A tryptophan lay among the leucine, methionine and phenylalanine side chains of this binding site, with charged residues around them. The site belonged to a DUF3240 family protein from Leptothrix ochracea, and the design facing it was a 70-residue minibinder. All structures and outcomes here were computed predictions, and real binding may differ.

Target: MSATATSVCLNLVLPLAMQDAVVDWLLGHPALQVEFSQHVVSARGPWVRLAPGEEEVQGSATRVQIQLIVERTLAQSITDEMERLFRGADGGYWLTPVERMGAFRVEGQQV

Starting binder: SDFLEEFREKMEEFLEENPNLSELSREDRREALFEIFFRFQEENELSLEELVELVKEFLKYLRAVERAAQ

Here is the predicted structure of the unmutated complex.
Amino acid sequence: MSATATSVCLNLVLPLAMQDAVVDWLLGHPALQVEFSQHVVSARGPWVRLAPGEEEVQGSATRVQIQLIVERTLAQSITDEMERLFRGADGGYWLTPVERMGAFRVEGQQV
Amino acid sequence: SDFLEEFREKMEEFLEENPNLSELSREDRREALFEIFFRFQEENELSLEELVELVKEFLKYLRAVERAAQ
């Protein structure tokens, strides 16, 4: 019970240029066996640095949001490493608690 | 790409000077490698695209060093 009580949803919002490197890192990370999802978002606000041209005209930036559900200490490890690797880049993250999670397929049973 | 060649030279020089990395703890090995990465990043004002390329290259070294250390 306590292990799932510490699960969080880690939300990363990244410039598009970072997507492939971050996805590759997540898929190749030896400690990670996580499912994640991603989608493109339009981001605005005081912390979003807009590229010259289209973004400045629109007042928004195109970003990718990646969501992972992981155990809290692993989420901290992921964010710590990303902060070290991508110092100075636009982007960020937040965590939300996961109240309940499950899968339709039962563990240990296939098909 | 010139900055990636310079980075590789610094990493290879470090690895040649420190053949005993496998004897350090995982944390100490990673900190030593991250120190080189941070210094290189601070000494070179990289665009975002250049930083992404540097990170990809650096991660190759991290993985290789961890595999060698078992």

At the start, the binder's second helix ran along target Glu81, Arg84, Leu85 and Arg87. Its third helix covered a mostly nonpolar surface that included target Met18, Trp25, Leu85 and Phe86. Each mutant was made from, and compared with, the best design so far, called the parent.

## Mutant 1: L51V/L59V

The L51V/L59V variant was predicted to lose a great deal of affinity. Both substitutions shortened leucines on the binder's third helix. Val51 still touched target Phe86, while Val59 kept target Trp25 but exchanged Leu85 for Asp24. Binder Gln41 also lost its hydrogen bond to the target's Arg87 backbone. Poorer nonpolar packing may have been responsible, though this pair alone could not separate the substitutions.

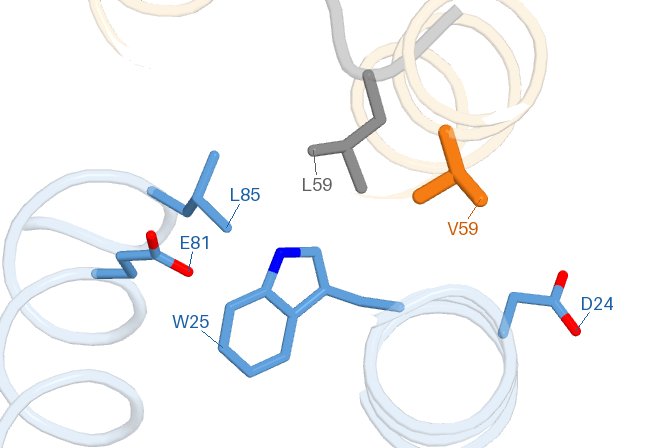
L59V beside target Asp24, Trp25, Glu81 and Leu85, with the old side chain gray, the new one orange and target residues blue. Only one of the repeated predictions is pictured each time, with dashes for its possible hydrogen bonds; the text counts only contacts that most of the models share.

## Mutant 2: E31D/F37H

For E31D/F37H, the model expected binding to rise. On the second helix, Asp31 kept the salt bridge to target Arg84 and added a hydrogen bond to it through the binder's backbone. His37 rested against target Leu85, as phenylalanine had, and also hydrogen-bonded to its backbone, which a phenyl ring cannot do. Either substitution could have supplied the gain, and both were carried forward.

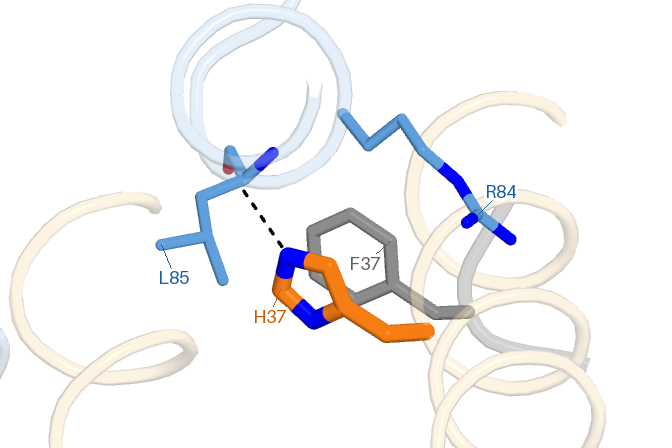
F37H beside target Arg84 and Leu85.

## Mutant 3: F34K

Carrying F34K, the binder was predicted to bind worse than the parent. Phe34, in the middle of the second helix, had lain across target Glu81, Arg84 and Leu85. Lysine instead touched target Trp25 and paired with Glu81, while binder Asp31 lost its salt bridge and His37 its hydrogen bond. The new charge pair apparently could not replace the ring's broad packing.

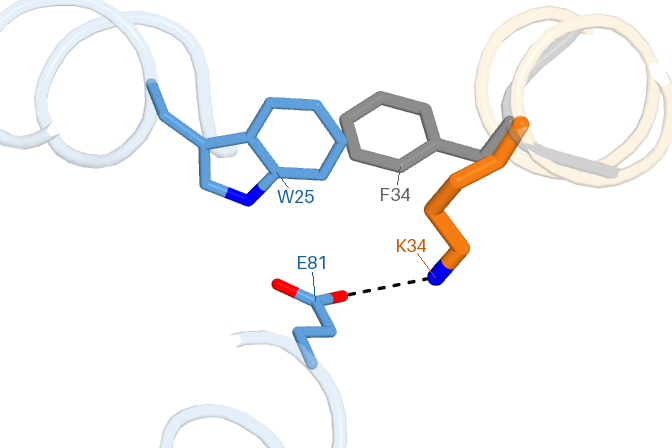
F34K near target Trp25 and Glu81, with the old binder overlaid on the new pose.

## Mutant 4: F34L/L59F

The F34L/L59F variant lost predicted affinity. Binder Leu34 reached the same target residues as the ring it replaced. Binder Phe59 added target Ala21 and Asp24 to the existing Trp25 contact, while binder Lys56 lost touch with Ala21. These contacts did not clearly explain the decline.

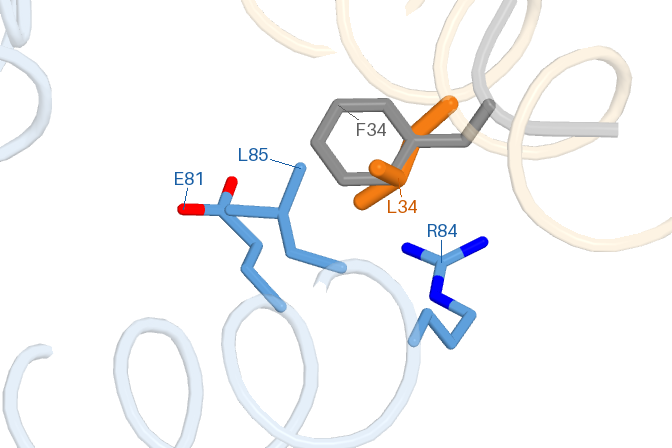
F34L against target Glu81, Arg84 and Leu85.

## Mutant 5: D31W

For D31W, the model expected binding to fall. Binder Asp31 had held target Arg84 by a salt bridge and a backbone hydrogen bond, whereas tryptophan simply leaned on target Asp80 and Arg84. Binder Glu35 took up a salt bridge with that arginine, but a small acid at position 31 seemed to suit it better than a bulky ring.

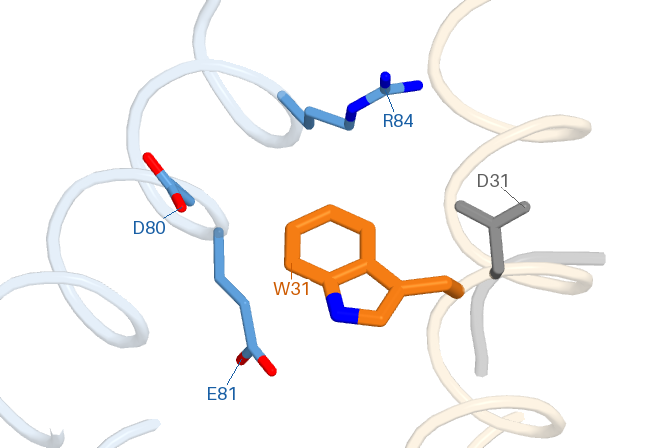
D31W near target Asp80, Glu81 and Arg84.

## Mutant 6: R30Y/Q41L

With R30Y/Q41L, modelled binding was weaker than the parent's. Binder Arg30 had touched target Pro30 and paired with Glu81, and binder Gln41 had hydrogen-bonded to the target's Arg84 backbone. Their replacements only grazed the surface. Tyrosine lacks the charge and leucine the amide, so either loss on the second helix could have mattered.

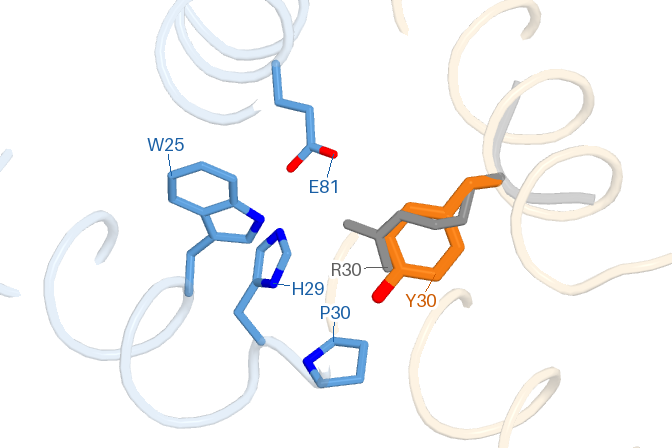
R30Y near target Trp25, His29, Pro30 and Glu81.

## Mutant 7: K56I/F58Y

The K56I/F58Y variant suffered a large loss of predicted affinity. On the third helix, Ile56 added target Met18 to the Ala21 contact, and Tyr58 kept target Leu85 while hydrogen-bonding to Glu81. However, the binder shifted, and its His37 and Gln41 lost their hydrogen bonds to the target backbone. The local additions probably came at the expense of the second helix's fit.

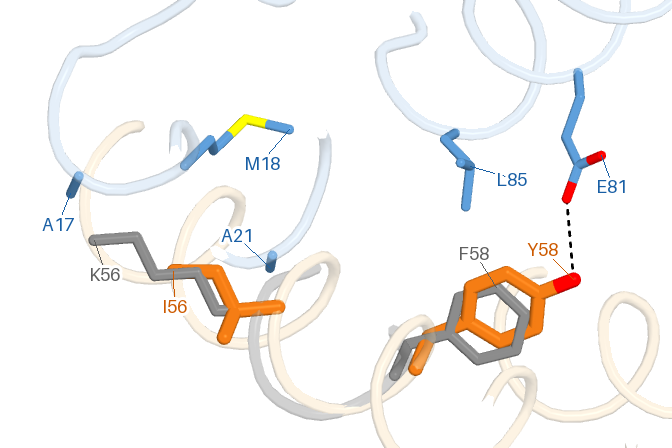
K56I/F58Y near target Ala17, Met18, Ala21, Glu81 and Leu85, with the old binder overlaid on the new pose.

## Mutant 8: L59F

For L59F alone, the model expected binding to fall. Binder Leu59 had rested on target Trp25, and phenylalanine kept that contact while also reaching target Leu85. Nothing in the contacts accounted for the loss, a reminder that touching more of the target need not mean fitting it better.

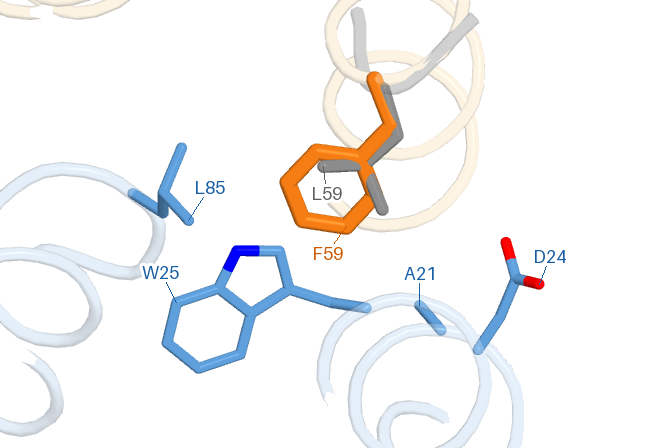
L59F among target Ala21, Asp24, Trp25 and Leu85.

## Mutant 9: R26D/V52Y

Carrying R26D/V52Y, the binder was predicted to bind far worse than the parent. On the second helix, Asp26 scarcely reached target Pro30, where arginine had rested. On the third, Tyr52 spread beyond valine's partner, target Met18, onto Pro15, Phe86 and Ala89. Binder His37 and Gln41 lost their hydrogen bonds to the target backbone. The larger ring may have acted as a wedge, although the charge reversal could also have contributed.

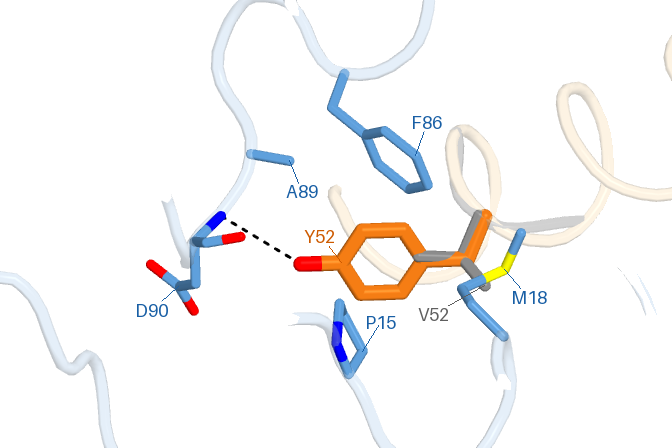
V52Y among target Pro15, Met18, Phe86, Ala89 and Asp90, with the old binder overlaid on the new pose.

## Mutant 10: V52Y/R63K

The V52Y/R63K variant lost predicted affinity heavily. Binder Lys63 preserved arginine's salt bridge to target Asp24. Tyr52 again spread across the target, now hydrogen-bonding to its Asp90 backbone. The binder moved, and its Gln41 let go of the target's Arg84 backbone. Large losses with different partner substitutions suggested that tyrosine was too bulky at position 52, though it was never tested alone.

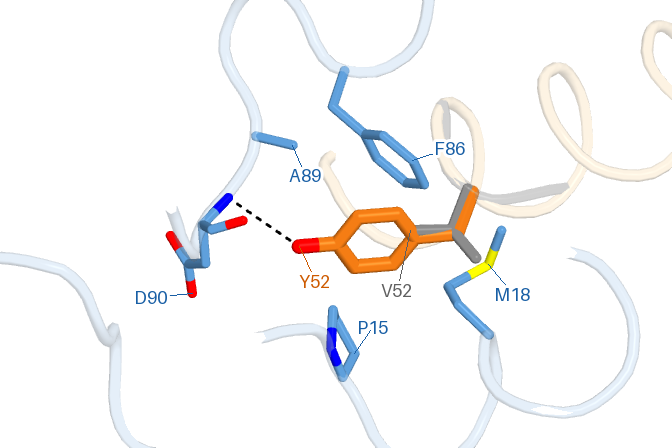
V52Y near target Pro15, Met18, Phe86, Ala89 and Asp90, with the old binder superimposed on the new pose.

## Mutant 11: F38E

For F38E, the model expected binding to rise. Phe38, on the binder's second helix, had leaned against target Arg87. Glutamate instead lay along target Arg84 and formed a salt bridge with it. An acid probably suited this positively charged edge better, since its methylene groups can pack against arginine while its carboxylate meets the charge. F38E joined E31D/F37H in the new parent.

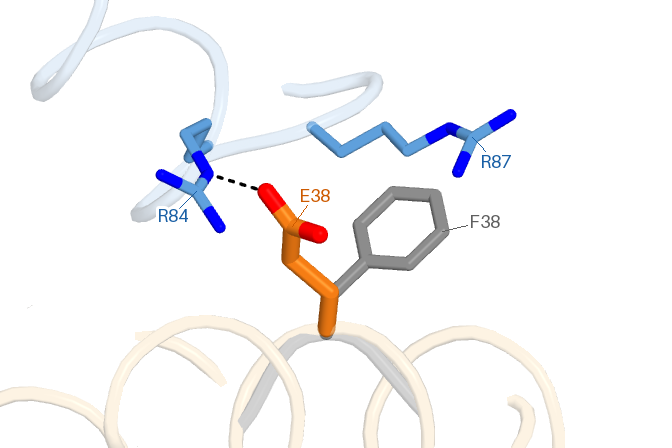
F38E beside target Arg84 and Arg87.

## Mutant 12: Q41I/E57V

Carrying Q41I/E57V, the binder was expected to bind much like the parent. In that parent, Gln41 hydrogen-bonded to the backbone of target Arg84, Leu85 and Arg87, which isoleucine only brushed. Binder position 57, on the third helix, made no lasting target contact before or after. The contacts left unexplained why the lost bonds had so little effect. Neither substitution was kept.

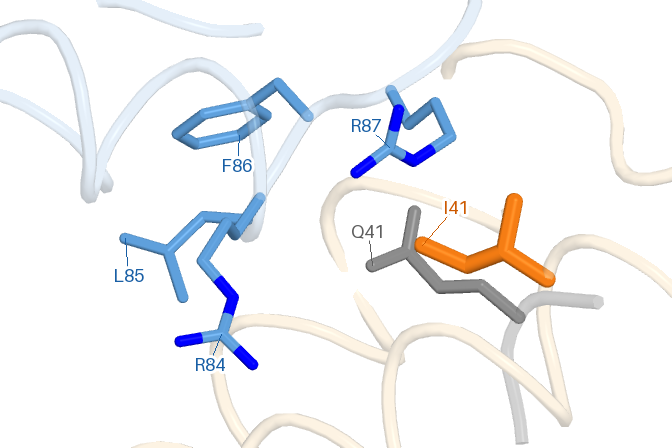
Q41I near target Arg84, Leu85, Phe86 and Arg87.

## Mutant 13: L48Y/L59R

The L48Y/L59R variant was predicted to lose affinity. Early in the binder's third helix, Tyr48 kept target Pro15 and Met18, traded Ala17 for Ala89 and hydrogen-bonded to Asp90. Binder Arg59 stayed on target Trp25 and bonded to the Asp24 backbone. Polar groups must shed water to enter an interface, and the new bonds may not have repaid that cost.

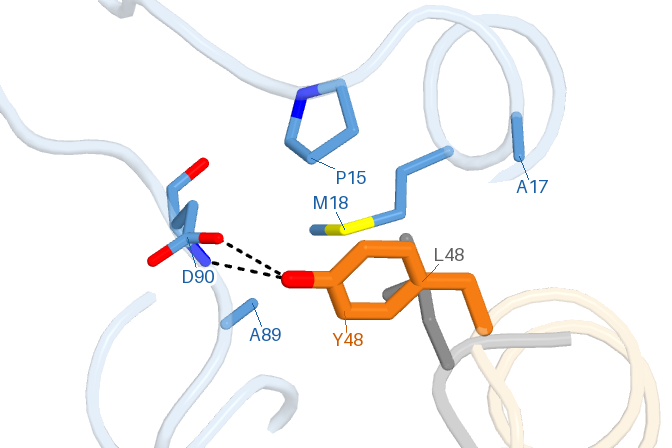
L48Y among target Pro15, Ala17, Met18, Ala89 and Asp90.

## Mutant 14: L48Q

For L48Q, the model expected binding to fall. Binder Leu48 had covered target Pro15, Ala17 and Met18, but glutamine left that patch to hydrogen-bond with target Asp90. Farther along the helix, binder Arg63 lost its salt bridge to target Asp24. This single substitution suggested that covering the nonpolar patch was worth more than bonding to its polar neighbour.

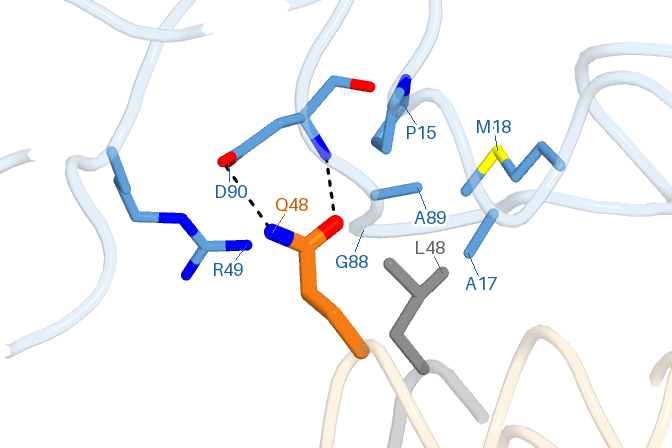
L48Q near target Pro15, Ala17, Met18, Arg49, Gly88, Ala89 and Asp90.

## Mutant 15: R30D/F34E

With R30D/F34E, modelled binding was far weaker than the parent's. Binder Asp30 gave up arginine's contact with target Pro30 and its salbridge to Glu81. Binder Glu34 lost the ring's packing and placed a negative charge close to that same glutamate. Repulsion probably compounded the lost contacts: acids had suited target Arg84, but Glu81, only a helical turn away, presented the opposite charge.

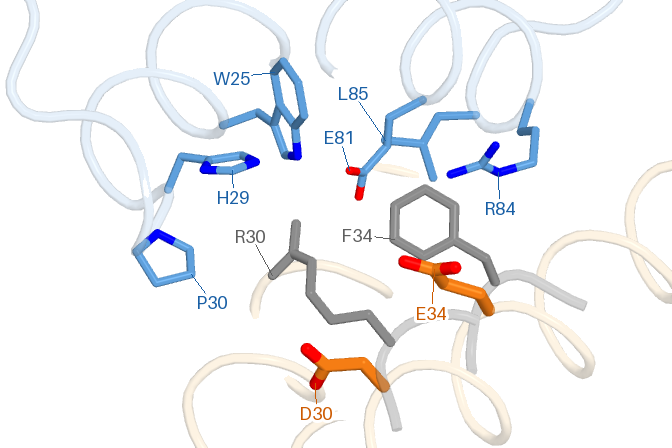
R30D/F34E near target Trp25, His29, Pro30, Glu81, Arg84 and Leu85.

## Mutant 16: R30Y/Q41W

The R30Y/Q41W variant lost predicted affinity. Binder Tyr30 again forfeited the salt bridge to target Glu81. Binder Trp41 lay against target Arg87 and bonded to its backbone, but lacked glutamine's bonds to Arg84 and Leu85. Because isoleucine had been tolerated at position 41, losing Arg30 seemed the likelier cause, though no mutant isolated it.

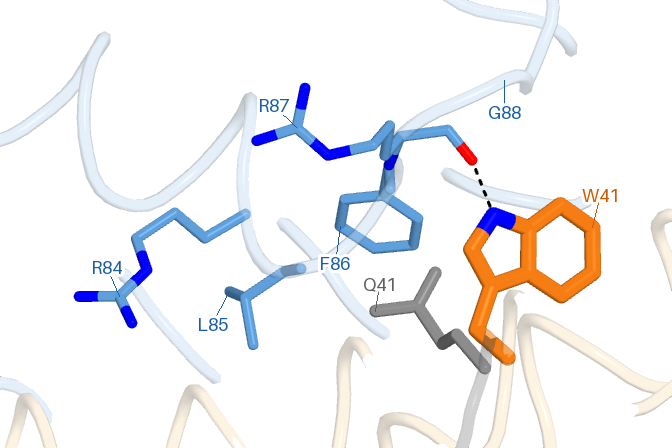
Q41W beside target Arg84, Leu85, Phe86, Arg87 and Gly88.

## Mutant 17: E35D/E42D

For E35D/E42D, the model expected binding to hold. Both substitutions shortened acids on the binder's second helix. Asp35 formed a salt bridge with target Arg84, which glutamate had hardly reached, while Asp42 kept the bridge to target Arg87 but no longer packed against it. The gain and loss may have cancelled, and the parent was retained.

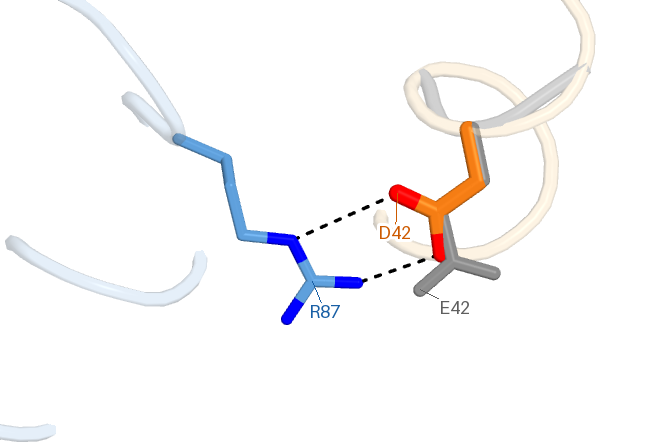
E42D beside target Arg87.

## Mutant 18: L51V

Carrying L51V, the binder was predicted to bind about as well as the parent. Val51, like leucine, touched target Phe86, so the shorter side chain apparently sufficed, though it was not adopted. This pointed toward L59V, or the combination, as the source of the first mutant's large loss, with the caveat that the parent had since changed.

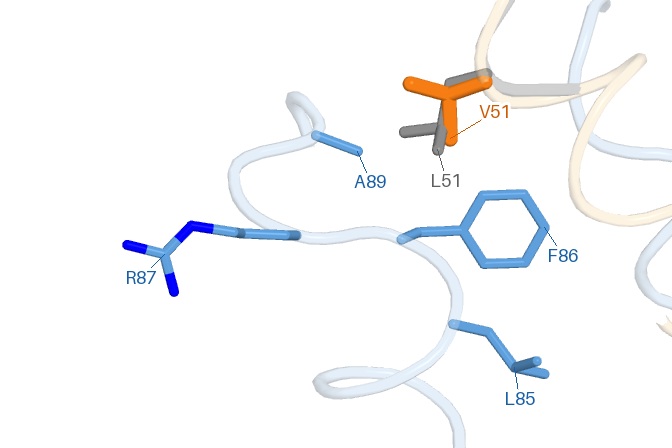
L51V near target Leu85, Phe86, Arg87 and Ala89.

## What the predictions favored

The best design was E31D/F37H/F38E. Its predicted binding was far better than the starting binder's, and its interface was modelled with confidence.

Final binder: SDFLEEFREKMEEFLEENPNLSELSREDRRDALFEIHERFQEENELSLEELVELVKEFLKYLRAVERAAQ

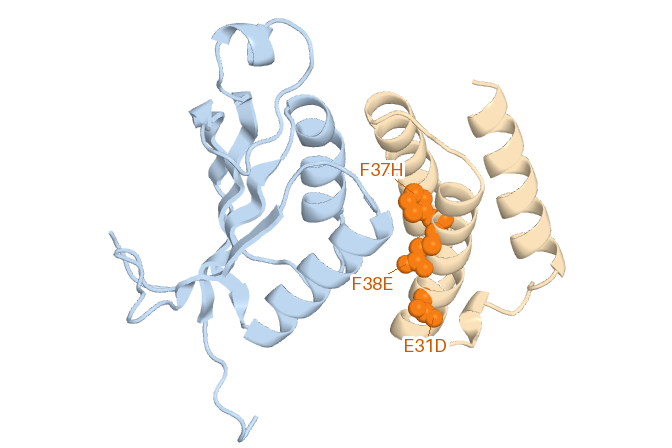
The final complex, with the target pale blue, the binder pale orange and the E31D/F37H/F38E side chains as orange spheres.

On the binder's second helix, the predictions favored charges matched to their immediate neighbours: Arg30 facing target Glu81, acids at 31 and 38 facing target Arg84, and an acid at 42 facing target Arg87. Among these, binder Phe34 supplied broad packing, and His37 both touched target Leu85 and bonded to its backbone. Binder Gln41 also bonded to the target backbone but appeared replaceable.

On the third helix, they favored moderately sized nonpolar side chains: Leu48 and Val52 around target Met18, and Leu59 on target Trp25. Binder Val55 and Phe58 covered target Leu85, position 51 accepted leucine or valine against target Phe86, and binder Arg63 paired with target Asp24.

The predictions disfavored designs that put acids near target Glu81, polar groups at binder position 48, or large rings at 31, 52 or 59, although some of these were tested only in pairs. New contacts tended to go unrewarded when they came with a shifted binder or the loss of its existing packing.